# Reshaping a nanobody against ribonuclease VapC

The target was ribonuclease VapC from Verrucomicrobiota, a member of a family best known from bacterial toxin–antitoxin systems.

Its sequence, possibly one domain of the protein: MRFLPDVNVLFPLMVSRHAHRSAALEWFDGRNEGQVAICRLTKLGVLRLLCTPQIMGADVLTPKAAIEAFGALEDDERIVFAAEPEGVDDVLKRFVARCATTPNLWSDAYLAAFAKQAGLKLVSFDRGFAKFPGWEFIRLEG

The starting nanobody: QVQLVETGGGLVQPGGSLRLSCTASGFSSNVIFDTWYRQAPGKQRELVAVILVGLGSTNYTDSVRGRFTISRDNTKNMVYLQMNSLKPEDTAVYYCNVGDDESWGQGTQVTVSS

Here is the predicted structure of the unmutated complex.
Amino acid sequence: MRFLPDVNVLFPLMVSRHAHRSAALEWFDGRNEGQVAICRLTKLGVLRLLCTPQIMGADVLTPKAAIEAFGALEDDERIVFAAEPEGVDDVLKRFVARCATTPNLWSDAYLAAFAKQAGLKLVSFDRGFAKFPGWEFIRLEG
Amino acid sequence: QVQLVETGGGLVQPGGSLRLSCTASGFSSNVIFDTWYRQAPGKQRELVAVILVGLGSTNYTDSVRGRFTISRDNTKNMVYLQMNSLKPEDTAVYYCNVGDDESWGQGTQVTVSS
């Protein structure tokens, strides 16, 4: 495992009409077997978006269909599930101690702490992860 | 309106092969994945295979893994299910779907019998 993509990188891989789809597909195409980690938080995040009418419109999925679609992503040879590493909670607490409250604070801080403790490069279209010190972050543009 | 047409079913002996085809018309550019389902008499419709549009990643129900292959021809907007090493328990009506539980075709009958 080398990379931990955020929900905003994973979700465009699954949806035909997304502003980030071309950039996400190009990034993912360059990955090798076992390099891309999905964690429980990012899996649940993608599943929630697939089932959210405001996000999906007419294409909104039932929970059953969302599990089926996500299962196809999980079976890609580049994808591997990463269990939560030890020490994430302590790192999370340190990360948020210096942050202002934002709507995505806790999920962003968790993913940054997860990536740090698992030795993974966090990948996202969002600039906000740069505020978490001491770990490598890749920002995609597109 | 998406309209789905399944073809390629038939009667085949155990160990045989069939290739199912699905054509979607009334086009929706929002399709994110294609599925094959099957329904045996007196049973609920069950997932057989799924493929993600664009990525090409696939998943299969355990009973068909290694025997069935889903694929897509994006230029023809067609989805296929290659079924090898067929068994009597594969006997069912097979349906394709584009992630919409409301749009179903007539299906195509597959019968595997000695």

The site combined helices and loops, with hydrophobic target residues such as M14, L61 and L73 among charged ones such as R21, K64, E68 and D75. Each round made replacements in the best design so far. All structures and binding changes here came from computational prediction, and none was measured.

## Round 1: N to I at position 30

Replacing N with I at position 30, in the nanobody's first binding loop, CDR1, was expected to hurt binding. A polar amide became a branched hydrocarbon, but neither version had a reliable placement on VapC, so no contacts could explain the result.

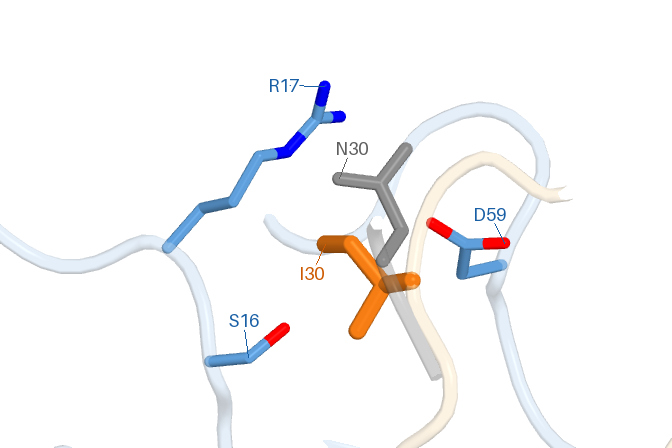
N to I at position 30 near target S16, R17 and D59, with the old side chain gray, the new one orange and target residues blue. Here and below, any dashes link polar atoms that lie close in one sampled model; the discussion ignores those that don't recur across predictions.

## Round 2: S to D at position 29

S to D at position 29 was also predicted to hurt. It added a negative charge to CDR1, and the nanobody's position on the target remained uncertain.

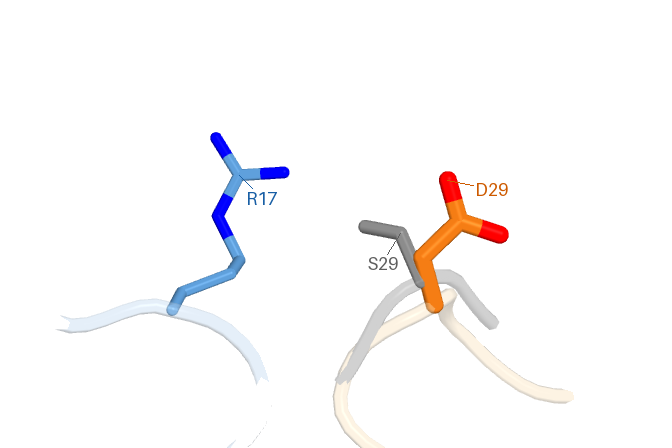
S to D at position 29, beside target R17.

## Round 3: V to E at position 53, S to R at position 57

Together, V to E at position 53 and S to R at position 57 were expected to hurt. They put long, oppositely charged side chains into CDR2 without producing a well-defined complex.

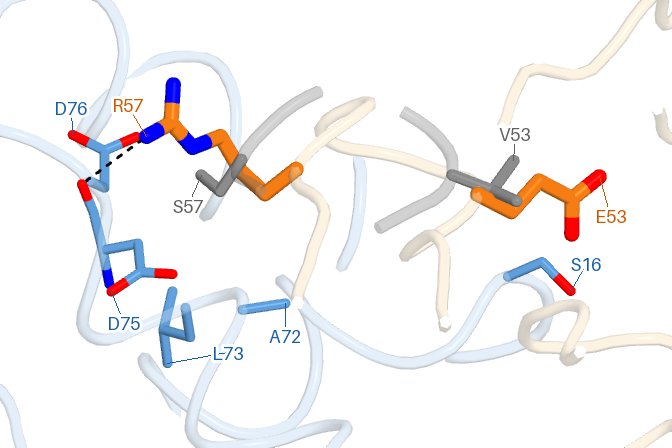
V to E at position 53 and S to R at position 57, with target S16, D75 and D76.

## Round 4: S to T at position 57

The prediction for S to T at position 57 was that it would hurt. Threonine kept the hydroxyl and added only a methyl group, and there was no dependable interface to show why that mattered.

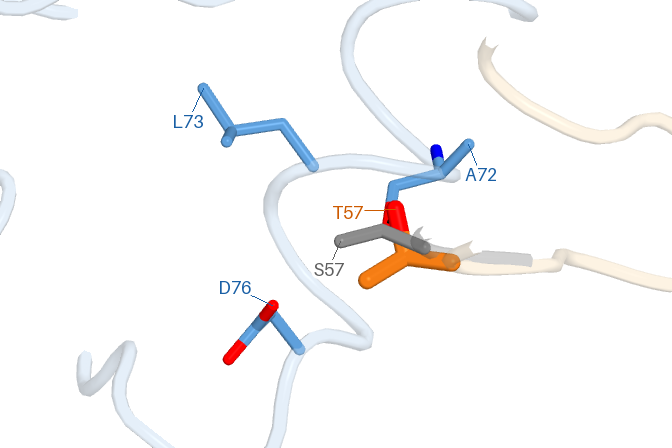
S to T at position 57, near target A72, L73 and D76.

## Round 5: N to Y at position 30, T to I at position 58

Pairing N to Y at position 30 with T to I at position 58 was expected to hurt. CDR1 gained an aromatic ring and CDR2 lost a hydroxyl, but the extra hydrophobic surface found no clear partner.

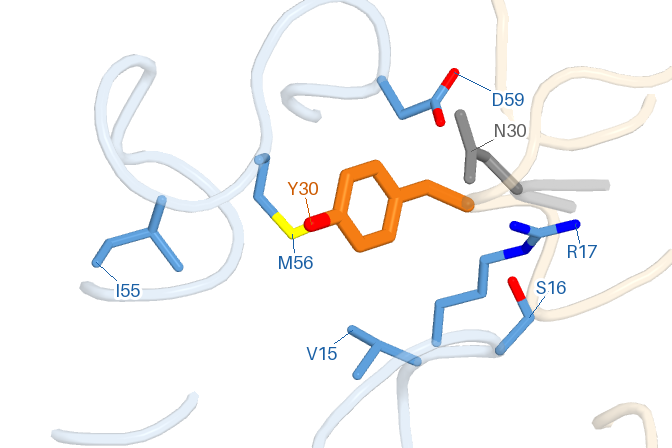
N to Y at position 30, among target V15, S16, R17 and D59.

## Round 6: L to V at position 52, S to Q at position 57

L to V at position 52 and S to Q at position 57 were jointly predicted to hurt. Shortening one CDR2 side chain and lengthening another left the docking unresolved. The starting nanobody was still the best design so far.

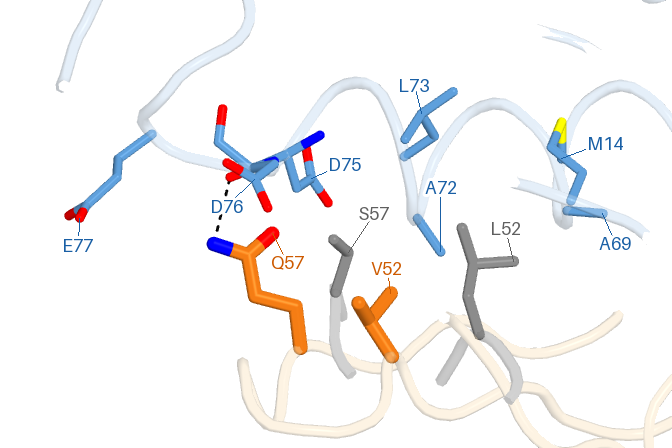
L to V at position 52 and S to Q at position 57, with target M14, L73 and D76.

## Round 7: G to N at position 99

G to N at position 99, in CDR3, was expected to help greatly. The nanobody now settled into a definite orientation, with its N99 against target L61. Glycine has no side chain and allows great backbone freedom, so asparagine may have both supplied a packing surface and steadied the loop. This became the best design so far.

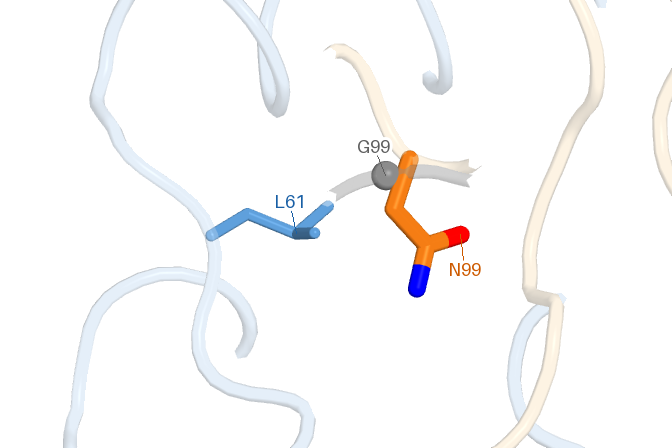
G to N at position 99, beside target L61.

## Round 8: I to L at position 32, N to D at position 99

Combining I to L at position 32 with N to D at position 99 was predicted to hurt badly. Both original residues had rested on target L61, and without them the defined orientation disappeared. A charge beside that leucine could be costly, as could altered branching at position 32, but the two effects were not separated.

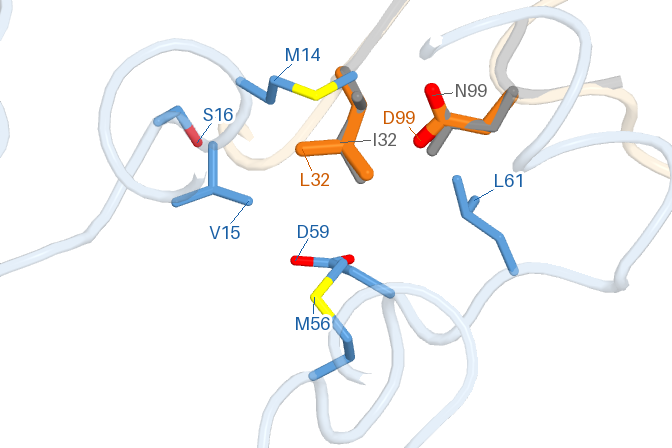
I to L at position 32 and N to D at position 99, with target V15, M56 and L61.

## Round 9: S to F at position 57

On its own, S to F at position 57 was expected to hurt severely. The binder's serine had touched target D76 and formed a hydrogen bond with it, whereas the variant could not be placed reliably. Phenylalanine lacks the hydroxyl and may have been too bulky for this spot.

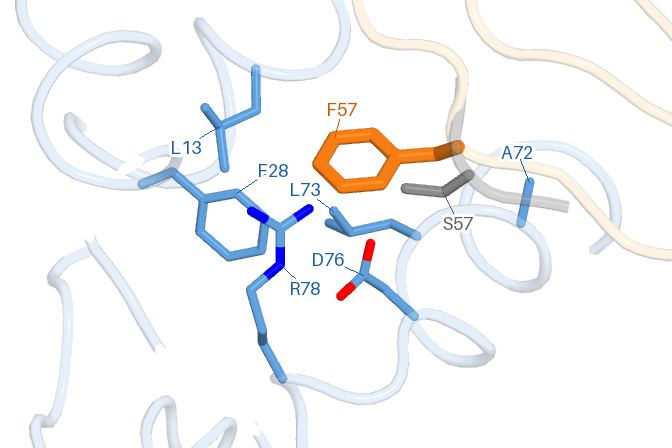
S to F at position 57, among target F28, A72, L73 and D76.

## Round 10: G to P at position 54

G to P at position 54 was predicted to hurt. The CDR2 glycine had only grazed target R21, while proline lay against target L13, M14 and V15. However, binder V53 lost its backbone hydrogen bond to target R21, and binder S57 stopped packing against target D76. The rigid ring probably bent the loop at a cost that outweighed its new contacts.

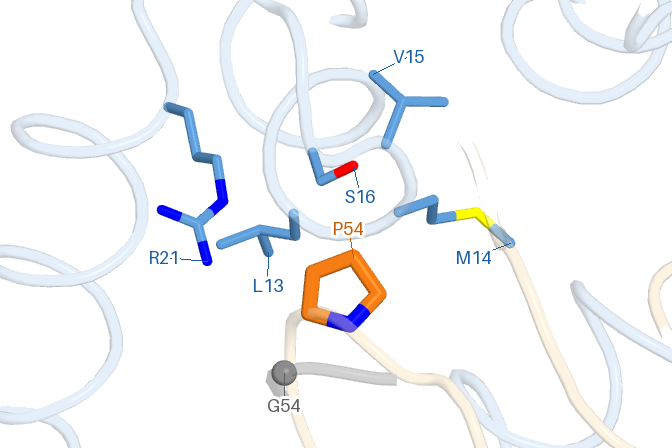
G to P at position 54, near target L13, M14, V15 and R21.

## Round 11: S to G at position 57, N to G at position 59

S to G at position 57 plus N to G at position 59 was expected to hurt greatly. Binder S57 had engaged target D76, and binder N59 had lain along target G71, A72 and D75. The glycine version had no settled placement, perhaps because it removed those side chains and loosened CDR2.

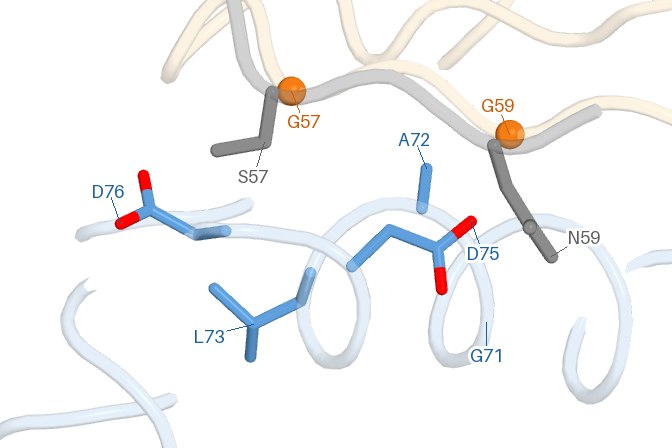
S to G at position 57 and N to G at position 59, with target G71, A72, D75 and D76.

## Round 12: S to T at position 29, S to Q at position 57

Made together, S to T at position 29 and S to Q at position 57 were predicted to hurt sharply. The complex again became uncertain. Binder S29 had merely brushed target A58 and D59, so disturbing the hydrogen bond from binder S57 to target D76 seemed the likelier cause, though it was not isolated.

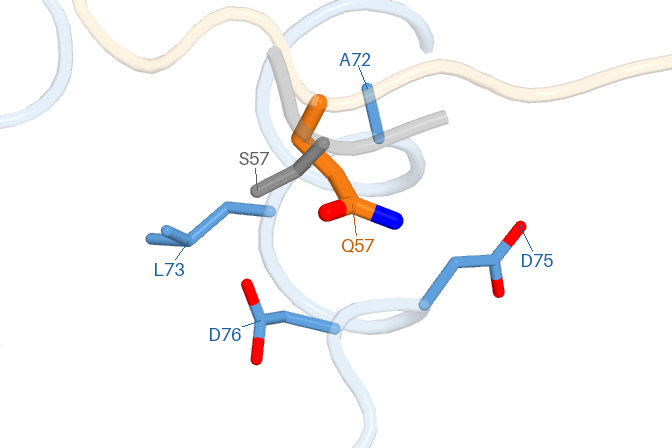
S to Q at position 57, near target A72, L73, D75 and D76.

## Round 13: F to V at position 33, L to Y at position 52

F to V at position 33 with L to Y at position 52 was expected to hurt a great deal. Binder F33 had covered target L61, A65, E68 and A69, while binder L52 met target A69, A72 and L73. No clear interface survived. The larger, more polar tyrosine may have fitted that hydrophobic patch poorly, but this round alone could not assign blame.

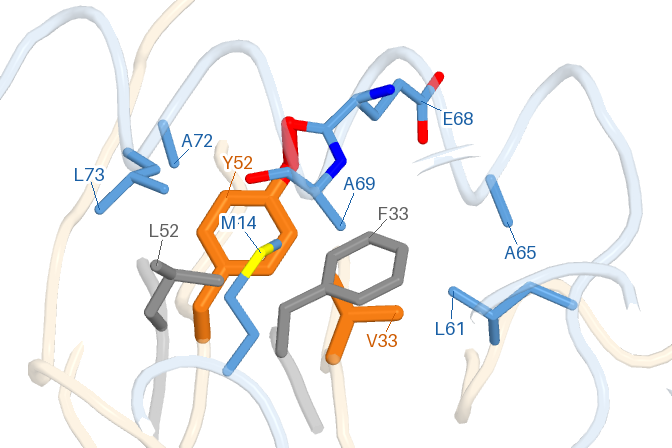
F to V at position 33 and L to Y at position 52, with target L61, A69 and L73.

## Round 14: T to I at position 35

T to I at position 35 was predicted to hurt. Threonine had lightly touched target E68, while isoleucine made no lasting contact. Binder L47 gained packing against E68 and binder D100 no longer sat close to its like charge, but binder Y37 lost its hydrogen bond to that glutamate. Losing this polar partner may have outweighed the gains.

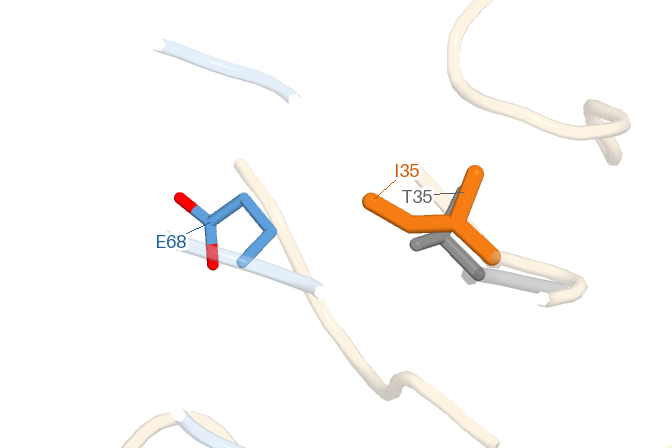
T to I at position 35, beside target E68.

## Round 15: S to G at position 29, D to G at position 100

S to G at position 29 and D to G at position 100 were together expected to help. Binder D100 had formed a salt bridge with target K64 and rested on target A65, but it also sat near the negative target E68. The new G100 only skimmed A65. Position 29 stayed peripheral, and binder I32 gained contact with target V15 and D59.

Relief of charge repulsion or a closer CDR1 fit may have repaid the lost salt bridge, though neither replacement was tested alone. Both joined N99 in the best design so far.

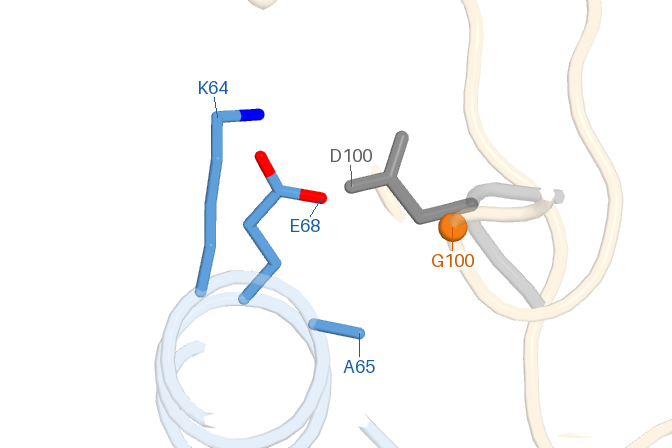
D to G at position 100, near target K64, A65 and E68.

## Round 16: N to E at position 30

N to E at position 30 was expected to make little difference. Asparagine had contacted target R17 and hydrogen-bonded to target D59. Glutamate kept the backbone bond to D59, and added a salt bridge to R17 and hydrogen bonds to target S16. It also brought a negative charge near D59, while binder I32 lost contact with target V15, M56 and D59. The gains and losses apparently cancelled, and N30 stayed.

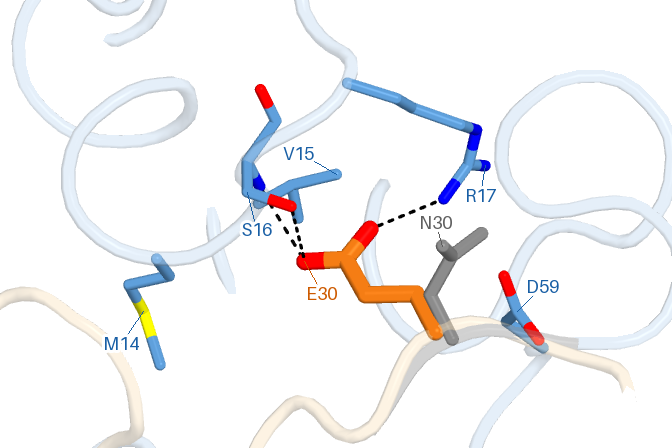
N to E at position 30, among target V15, S16, R17 and D59.

## Round 17: F to L at position 27, F to V at position 33

F to L at position 27 combined with F to V at position 33 was predicted to help, and both were kept. Neither residue at position 27 touched the target consistently. Binder V33 retained target L61 and A69 but gave up A65 and E68.

Elsewhere, binder N30 gained packing with target S16, and binder L55 with target L13. Binder Y37 traded its hydrogen bond to target K64 for packing, while binder V50 and L52 lost contact with target A72 and A69, respectively. The smaller side chains may have let the nanobody reseat, though neither could be credited alone. Valine's presence here also pointed to tyrosine as the likelier problem in round 13.

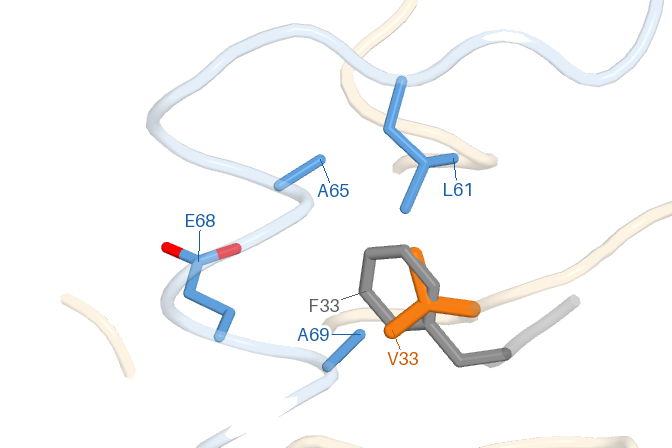
F to V at position 33, with target L61, A65, E68 and A69.

## What VapC wanted from a binder

The best design overall came from round 17 and was predicted to bind far better than the start. It carried F to L at position 27, S to G at position 29, F to V at position 33, G to N at position 99 and D to G at position 100.

Its sequence: QVQLVETGGGLVQPGGSLRLSCTASGLSGNVIVDTWYRQAPGKQRELVAVILVGLGSTNYTDSVRGRFTISRDNTKNMVYLQMNSLKPEDTAVYYCNVNGDESWGQGTQVTVSS

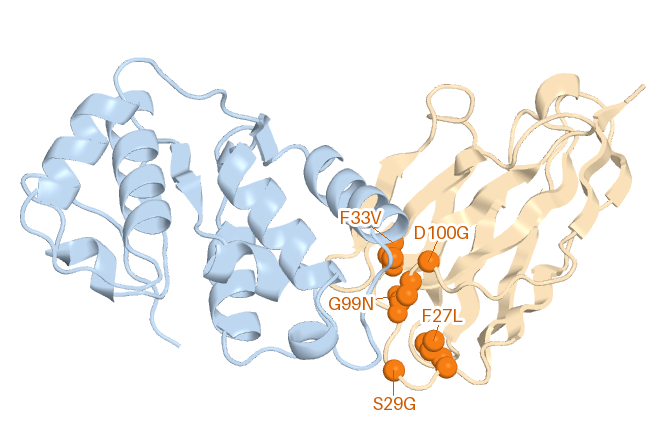
The whole final complex, with the target pale blue, the binder pale orange and side chains that differ from the start as orange spheres.

The predictions favored surrounding target L61 with aliphatic side chains at binder positions 32 and 33 and a neutral asparagine at 99, the only replacement shown to help by itself. Leucines at binder positions 52 and 55 covered further hydrophobic surface, the first meeting target M14 and L73, the second L13 and F28.

Polar binder residues completed the modelled interface. N30 hydrogen-bonded to target S16 and D59, while the small S57 and the amide of N59 lay against the helix around target A72. From the framework, Y37 hydrogen-bonded to target E68 and R65 formed a salt bridge with target D75.

The predictions argued against proline at binder position 54, isoleucine at 35 and replacing serine at 57, where every variant fared worse, alone or in a pair. More tentatively, since the evidence came from paired replacements, they favored keeping leucine at 52 and asparagine at 59, and avoiding negative charge at 99 and 100.